Biochemist: An aspartate sits exposed on a short loop between helical stretches, with hydrophobic residues nearby. Its protein, our target, is a DUF4157 domain-containing protein from Bacteroidota, possibly just one domain of it.

The target reads: MKFPFVFIYRKLHVRGIALFPFIIFQNKIFTEDLVIMNHERIHHRQQLELLILPFYILYLLNYIRNRFIFPDHHTAYLNIIFEREAYANDMNLKYLKERKRFAFRFYIRKYRKR

The starting design, a 69-residue minibinder, reads: SELEKILKKFSKKYIKEYEKMMEEMKKLPKNEETMEKMDKKKEEAREEYKNAMDYIIENPEEVKKLLKQ

Co-folded model of the target and the binder:
């Protein structure tokens, strides 16, 4: 079994991204980071639940909406509902076994400031 | 590489300590105050993890030197 399919792209502007069924890291070193790996696998589950393309559309729309609320990229990013779910749970390596369907919905209304 | 091994070891160790912390916090009374405290501790642990990983990645020779001792 070789899922998830991990690739390295050194020109990536972020440490990792999830594009189901792929995970792309900027550096091979991140394959050894248990937390970032789990983080991207949470995104895979979100992508599957939303049939892939709708996930990316909602992700972008949520970011755009947040930029009208927050002045900076980082705060807008951290308050994307999919990222809020992922950051809240990526330290729990058992999360995906326990995760309820469409769990990102529980993160819609609470904004977090960094 | 040696750095990859260091990161893996640190990641595993930190997760183990995080699990201990969460188990201890489950013993607290389950009310709104305790749940908010747990959420704050989770956020702090996640930030600490990020900062530690950043340090290791940004200072590979210094970290390697410390581990040779």
């Amino acid at each position: 079994m070789k899922f998830p399919f991990v690739f390295i792209y050194r020109k990536l502007h972020v440490r990792g991204i999830a594009l189901f069924p792929f995970i792309i890291f900027q550096n091979k070193i991140f394959t050894e980071d248990l937390v970032i790996m789990n983080h991207e696998r949470i995104h895979h589950r979100q992508q599957l639940e939303l049939l892939i393309l709708p996930f990316y559309i909602l992700y972008l729309l949520n970011y755009i909406r947040n930029r009208f609320i927050f002045p900076d990229h980082h705060t807008a990013y951290l308050n994307i509902i999919f990222e809020r779910e992922a950051y809240a749970n990526d330290m729990n390596l058992k999360y995906l076994k326990e995760r309820k369907r469409f769990a990102f919905r529980f993160y819609i209304r609470k904004y977090r400031k960094r | 590489s040696e750095l990859e091994k260091i990161l893996k070891k640190f990641s595993k160790k930190y997760i183990k300590e995080y699990e201990k912390m969460m188990e201890e916090m489950k013993k607290l009374p389950k009310n709104e105050e305790t749940m908010e405290k747990m959420d704050k501790k989770k956020e702090e642990a996640r930030e600490e993890y990020k900062n530690a990983m950043d340090y290791i990645i940004e200072n590979p020779e210094e970290v390697k030197k410390l581990l040779k001792q």

How do they meet?

Structural biologist: Every structure and binding effect here is computed, not measured. That aspartate is the target's Asp33. The binder's first helix runs past target Ile29, Glu32 and Leu34 toward Met91 and Leu93, while its second faces Asp33, Arg15 and Asp90.

Biochemist: What does changing the binder's isoleucine 15 to arginine do?

Structural biologist: The design is far less likely to bind, by the model. Ile15 rests against target Val35 and Leu93, whereas the variant has no reliable placement. A charged side chain probably suits that greasy patch poorly.

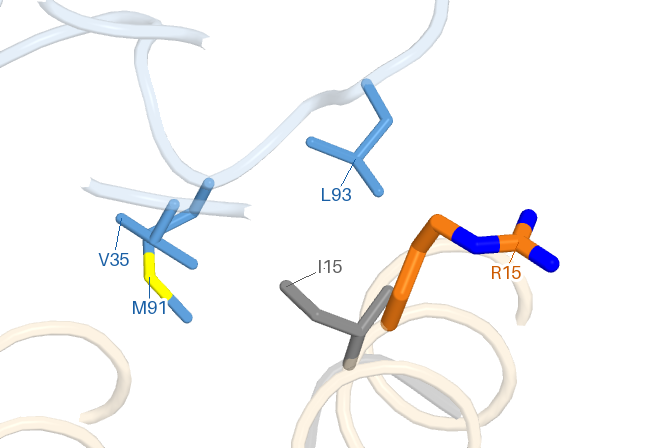
Isoleucine 15 to arginine near target Val35, Met91 and Leu93, with the old side chain gray, the new one orange and target residues blue. In every panel, a dashed line is a polar contact in that particular model; some don't hold up in repeat predictions, and the text doesn't count them.

Biochemist: How about glutamate 4 to phenylalanine, lysine 12 to serine and glutamate 47 to serine?

Structural biologist: Predicted binding becomes less likely. Phe4 adds target Lys28 to its neighbours Ile29 and Glu32, but the short Ser12 only grazes Leu34, which the lysine lay against. Position 47 stays out of contact, and binder Arg46 loses some packing. No single mutation can be blamed.

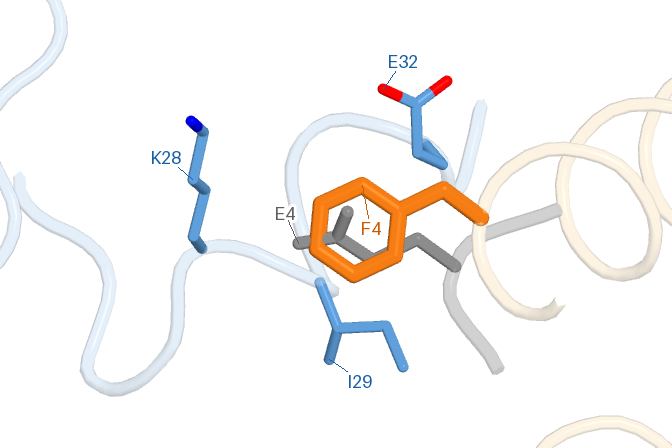
Glutamate 4 to phenylalanine beside target Lys28, Ile29 and Glu32.

Biochemist: And isoleucine 15 to leucine?

Structural biologist: The model rates it about as likely to bind. Leucine keeps target Val35 and Leu93 and adds Leu34 and Met91, so either hydrophobic shape seems to fit. Binder Arg46 sheds the same packing as in the previous step, so that loss need not be costly. We stay with the starting sequence.

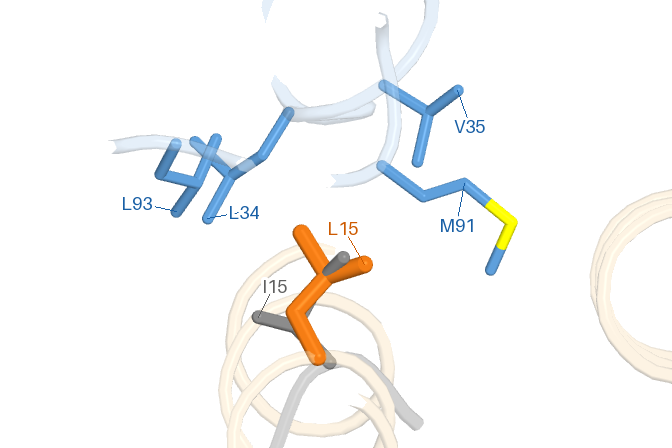
Isoleucine 15 to leucine among target Leu34, Val35, Met91 and Leu93.

Biochemist: What happens with glutamate 43 to phenylalanine?

Structural biologist: This one is more likely to bind, by the model, and becomes the working design. Neither side chain holds a steady contact with the target. Elsewhere, binder Leu7 gains target Glu32, while binder Tyr14 and Met53 lose contacts. None of that clearly explains the gain.

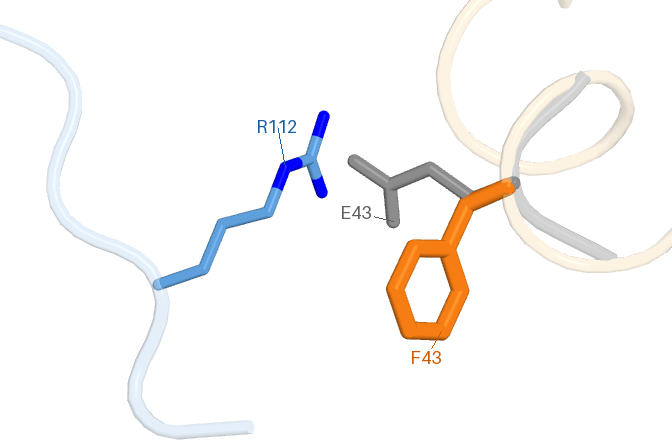
Glutamate 43 to phenylalanine, shown with target Arg112.

Biochemist: Then leucine 7 to tyrosine?

Structural biologist: The predicted chance of binding hardly moves. Both residues lie against target Ile29, Glu32 and Asp33, and tyrosine adds a hydrogen bond to Asp33. That bond may only repay the cost of taking polar groups out of water. The working design keeps leucine.

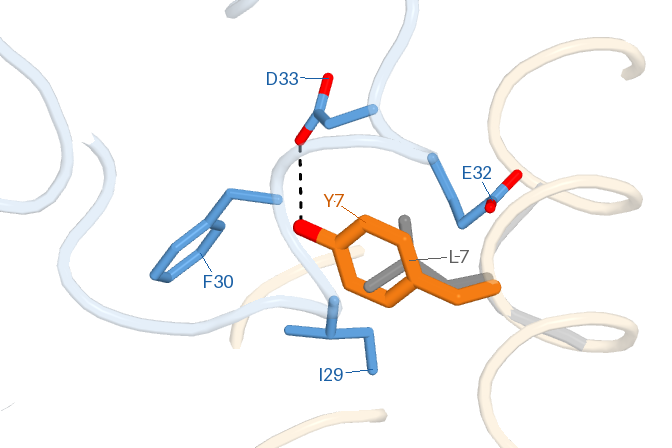
Leucine 7 to tyrosine beside target Ile29, Phe30, Glu32 and Asp33.

Biochemist: Suppose leucine 7 to tyrosine comes with phenylalanine 43 to glutamate and lysine 50 to arginine?

Structural biologist: The model finds binding more likely, and all three mutations enter the working design. Tyr7 again hydrogen-bonds to target Asp33, and the restored Glu43 makes no steady contact. Lys50 had none either, but Arg50 forms a salt bridge with Asp33 and leans on target Ile36 and Arg15, despite the latter's like charge. Arginine's broad, charged tip is a plausible contributor, though this step does not isolate it.

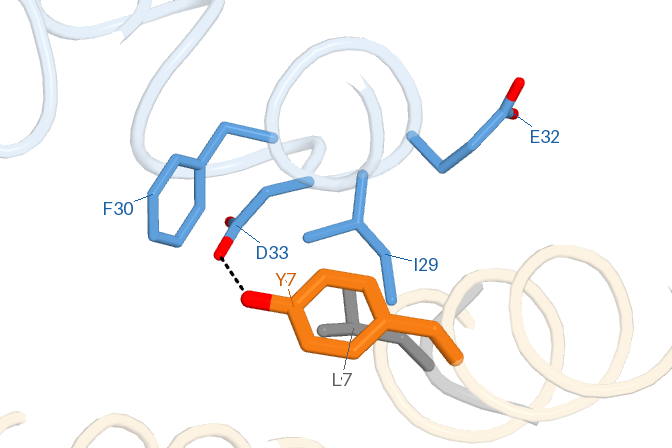
Leucine 7 to tyrosine, with target Ile29, Phe30, Glu32 and Asp33.

Biochemist: What about tyrosine 7 to leucine, lysine 42 to isoleucine and arginine 50 to glutamine?

Structural biologist: That variant is much less likely to bind, by the model, and finds no dependable position. It removes Tyr7's hydrogen bond and Arg50's salt bridge to target Asp33, while Lys42 only brushed Ala88. Weakening the hold on the aspartate could explain it, but the three effects cannot be separated.

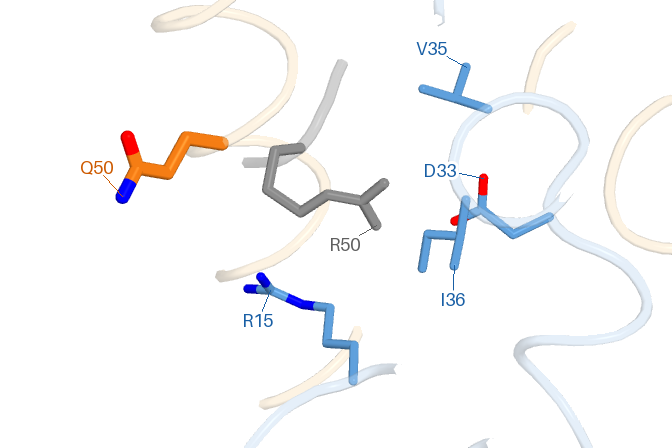
Arginine 50 to glutamine, laid onto the earlier design's pose, near target Arg15, Asp33, Val35 and Ile36.

Biochemist: How does glutamate 4 to histidine fare?

Structural biologist: It is neither more nor less likely to bind in the prediction. Glu4 sits near a like charge, target Glu32, and histidine replaces that with packing against Lys28, Ile29 and Glu32. The repulsion apparently costs little, so Glu4 stays.

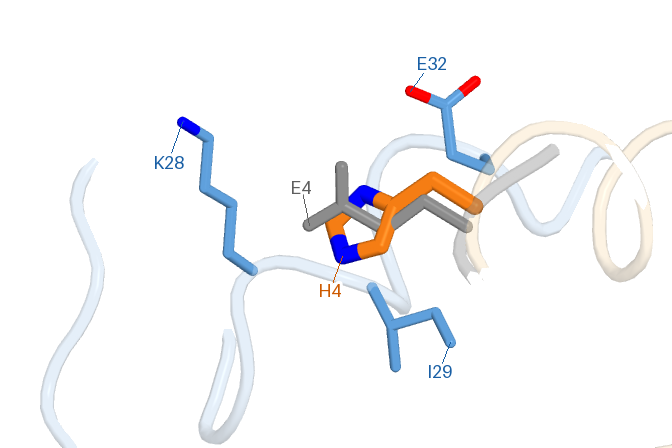
Glutamate 4 to histidine beside target Lys28, Ile29 and Glu32.

Biochemist: And lysine 42 to glycine?

Structural biologist: The modelled odds of binding are much the same. The faint touch on target Ala88 disappears, suggesting this side chain does little at the interface. The mutation is not kept.

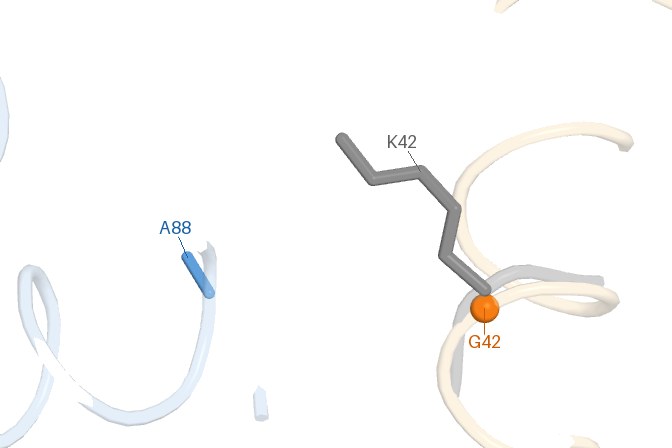
Lysine 42 to glycine near target Ala88.

Biochemist: What comes of glutamate 4 to glutamine, alanine 45 to lysine and arginine 46 to histidine?

Structural biologist: Binding is about equally likely, by the model. Gln4 lies against target Glu32 without the charge conflict, and Lys45, like alanine, just skims Met91. Arg46 had a salt bridge to target Asp90 and a hydrogen bond to Tyr87's backbone; histidine instead hydrogen-bonds to Asp90 and nestles against Tyr87 and Met91. Another polar partner may therefore serve, though effects could cancel. Nothing carries forward.

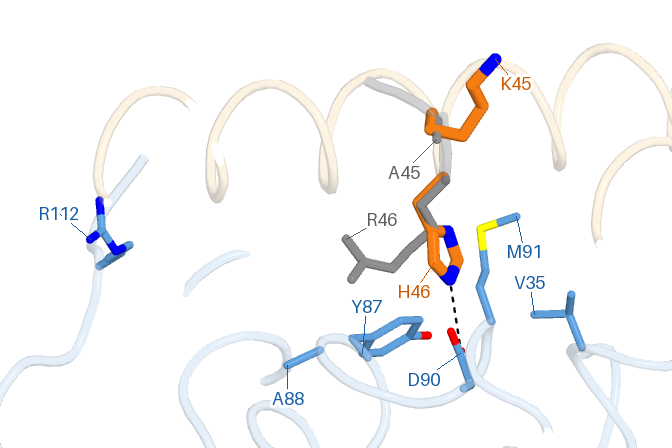
Arginine 46 to histidine and alanine 45 to lysine near target Tyr87, Asp90 and Met91.

Biochemist: And alanine 45 to serine alone?

Structural biologist: The prediction shows no real change. Either small side chain scarcely reaches target Met91, and the hydroxyl finds no partner on the target. Alanine remains.

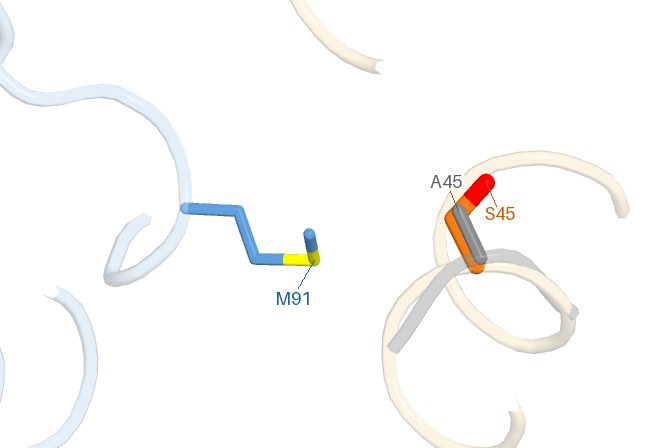
Alanine 45 to serine near target Met91.

Biochemist: What does leucine 3 to isoleucine do?

Structural biologist: It leaves the design about as likely to bind, by the model. Leucine's contact with target Ile29 thins to a graze, while binder Glu4 picks up a salt bridge with target Lys28. This end of the helix seems forgiving, and Leu3 stays.

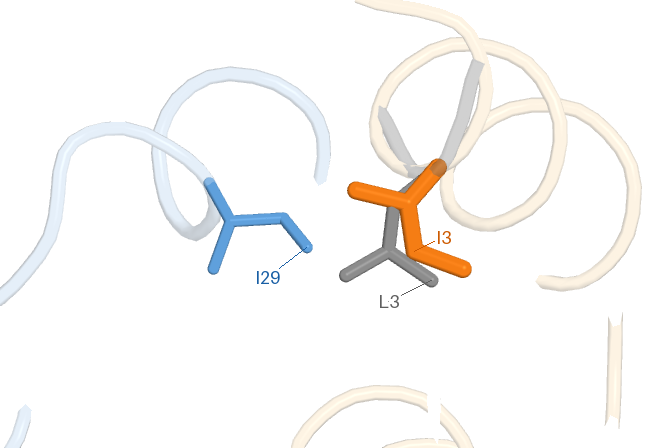
Leucine 3 to isoleucine beside target Ile29.

Biochemist: How does isoleucine 15 to leucine behave in the present working design?

Structural biologist: Again the predicted likelihood of binding holds level. Both residues now cover target Leu34, Val35, Met91 and Leu93. A salt bridge from binder Glu19 to target Lys94 appears, as it did with leucine before, without evident benefit. Isoleucine is retained.

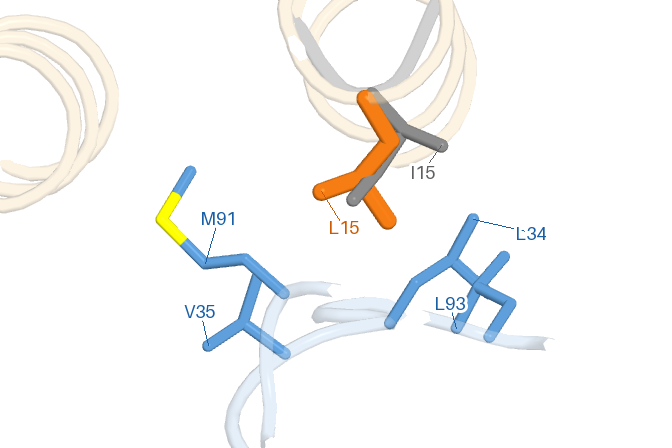
Isoleucine 15 to leucine against target Leu34, Val35, Met91 and Leu93.

Biochemist: What about tyrosine 7 to lysine?

Structural biologist: The model makes binding far less likely. Lysine keeps target Ile29 and forms a salt bridge with Asp33, but loses tyrosine's contact with Glu32. Since leucine matched tyrosine earlier, I infer that this spot values hydrophobic packing above a complementary charge.

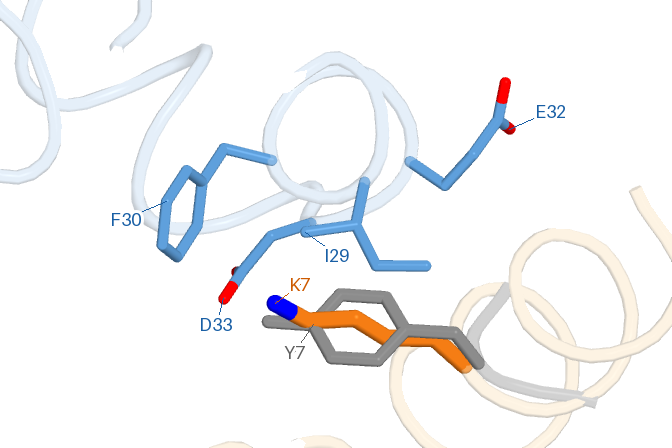
Tyrosine 7 to lysine beside target Ile29, Phe30, Glu32 and Asp33.

Biochemist: Take glutamate 4 to alanine, isoleucine 15 to proline and lysine 42 to histidine together.

Structural biologist: The computed chance of binding drops sharply, and no trustworthy arrangement emerges. Proline is my suspect, because it disrupts helices and replaces the residue covering the target's hydrophobic patch, whereas positions 4 and 42 have each tolerated a change. The combination cannot prove that.

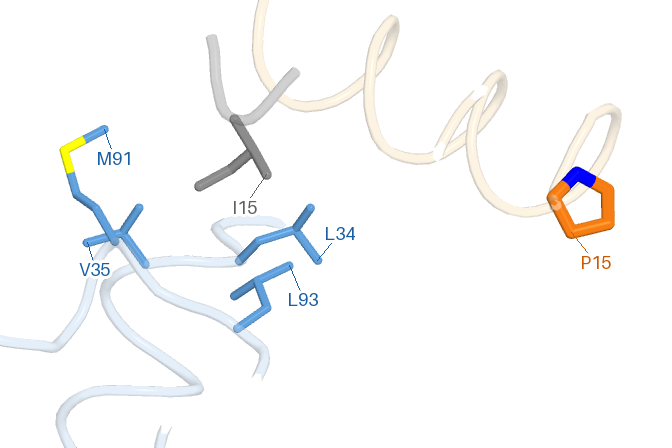
Isoleucine 15 to proline, laid onto the earlier design's pose, near target Leu34, Val35, Met91 and Leu93.

Biochemist: And glutamate 43 to histidine?

Structural biologist: By the model, it is just about as likely to bind. Like glutamate and phenylalanine, histidine has no lasting target contact, so phenylalanine's earlier gain remains unexplained. Glu43 stays.

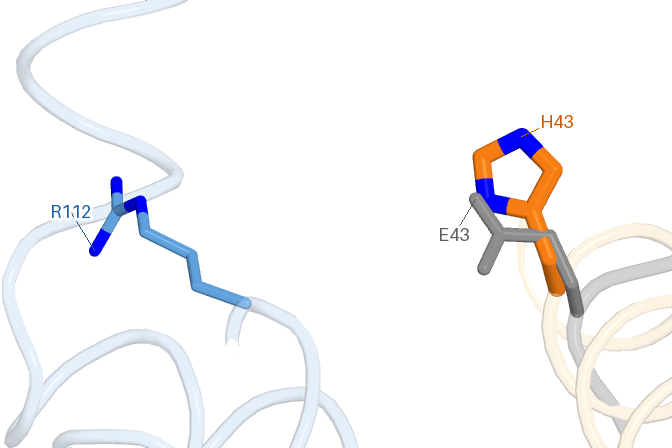
Glutamate 43 to histidine, shown with target Arg112.

Biochemist: What happens with tyrosine 7 to tryptophan?

Structural biologist: Binding is predicted to be much less likely. Tryptophan still meets target Ile29 and hydrogen-bonds to Asp33, but loses Glu32. Binder Leu3 also comes off Ile29, and binder Tyr49 off Met91. The larger ring may unsettle its neighbours, which would mean size matters here as well as hydrophobicity.

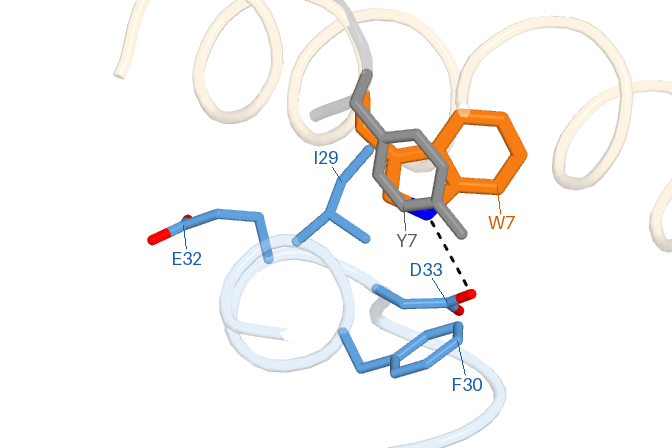
Tyrosine 7 to tryptophan beside target Ile29, Phe30, Glu32 and Asp33.

Biochemist: How about glutamate 4 to lysine?

Structural biologist: The model sees essentially no difference. Lysine makes a salt bridge with target Glu32 but approaches the positive Lys28. With opposite charges nearby, reversing this one may simply trade one repulsion for another. The working design is unchanged.

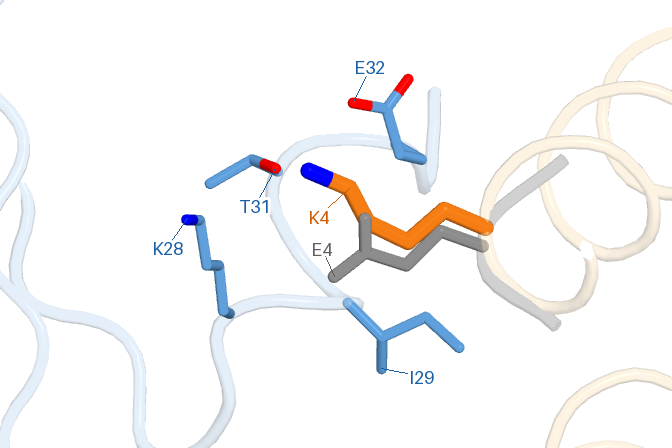
Glutamate 4 to lysine near target Lys28, Ile29, Thr31 and Glu32.

Biochemist: And methionine 53 to glutamine?

Structural biologist: It is less likely to bind, by the model. Methionine hardly reaches target Asp33, whereas glutamine hydrogen-bonds to both Asp33 and Arg15. However, binder Arg50 loses its salt bridge to Asp33 and its contact with Ile36. Glutamine seems to displace a more useful interaction, so methionine stays.

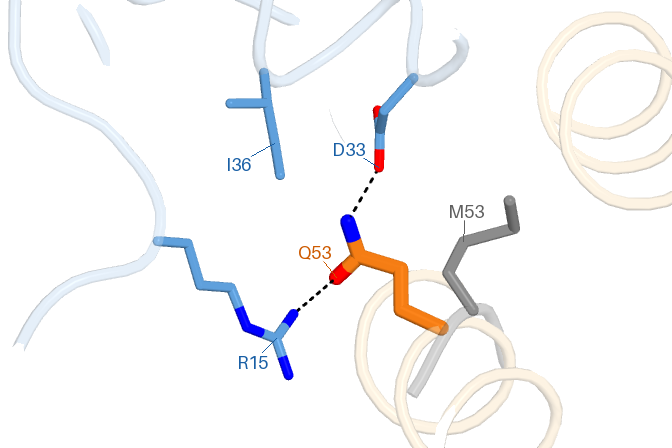
Methionine 53 to glutamine near target Arg15, Asp33 and Ile36.

Biochemist: Which design comes out best overall?

Structural biologist: The one from the sixth step, which differs from the start by leucine 7 to tyrosine and lysine 50 to arginine. It is predicted to be more likely to bind than the start, and its interface is modelled with confidence.

Its sequence is: SELEKIYKKFSKKYIKEYEKMMEEMKKLPKNEETMEKMDKKKEEAREEYRNAMDYIIENPEEVKKLLKQ

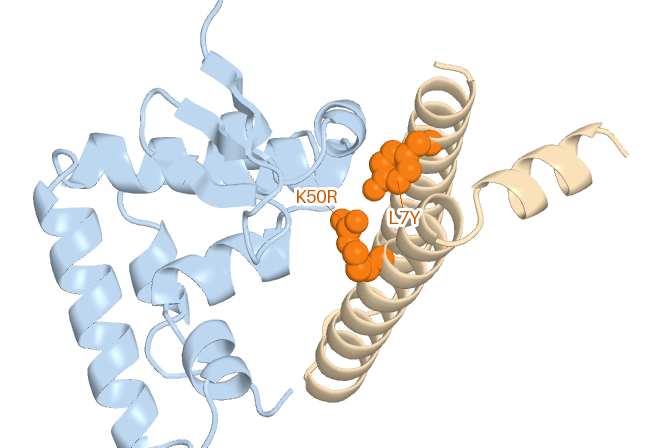
The final complex, with the target pale blue, the binder pale orange and side chains that differ from the start as orange spheres.

Biochemist: So what does this target want from a binder?

Structural biologist: The predictions favor isoleucine or leucine at binder position 15, against target Leu34, Val35, Met91 and Leu93. At position 7 they favor a moderately sized, largely hydrophobic residue over target Ile29, with tyrosine in the best design. There, binder Tyr7 and Tyr49 hydrogen-bond to target Asp33, and Arg50 supplies a salt bridge.

Binder position 46 offers a polar partner to target Asp90. Binder Ser11 bonds to the backbone of target Leu34, and binder Asp54 pairs with target Arg15, though those two, like Tyr49, are never varied. Binder positions 3, 4, 42 and 45 look tolerant of the single mutations tried.

The predictions argue against arginine, and probably proline, at position 15, lysine or tryptophan at 7, and glutamine at 53, where new hydrogen bonds appear to come at the expense of Arg50's hold on the target's Asp33.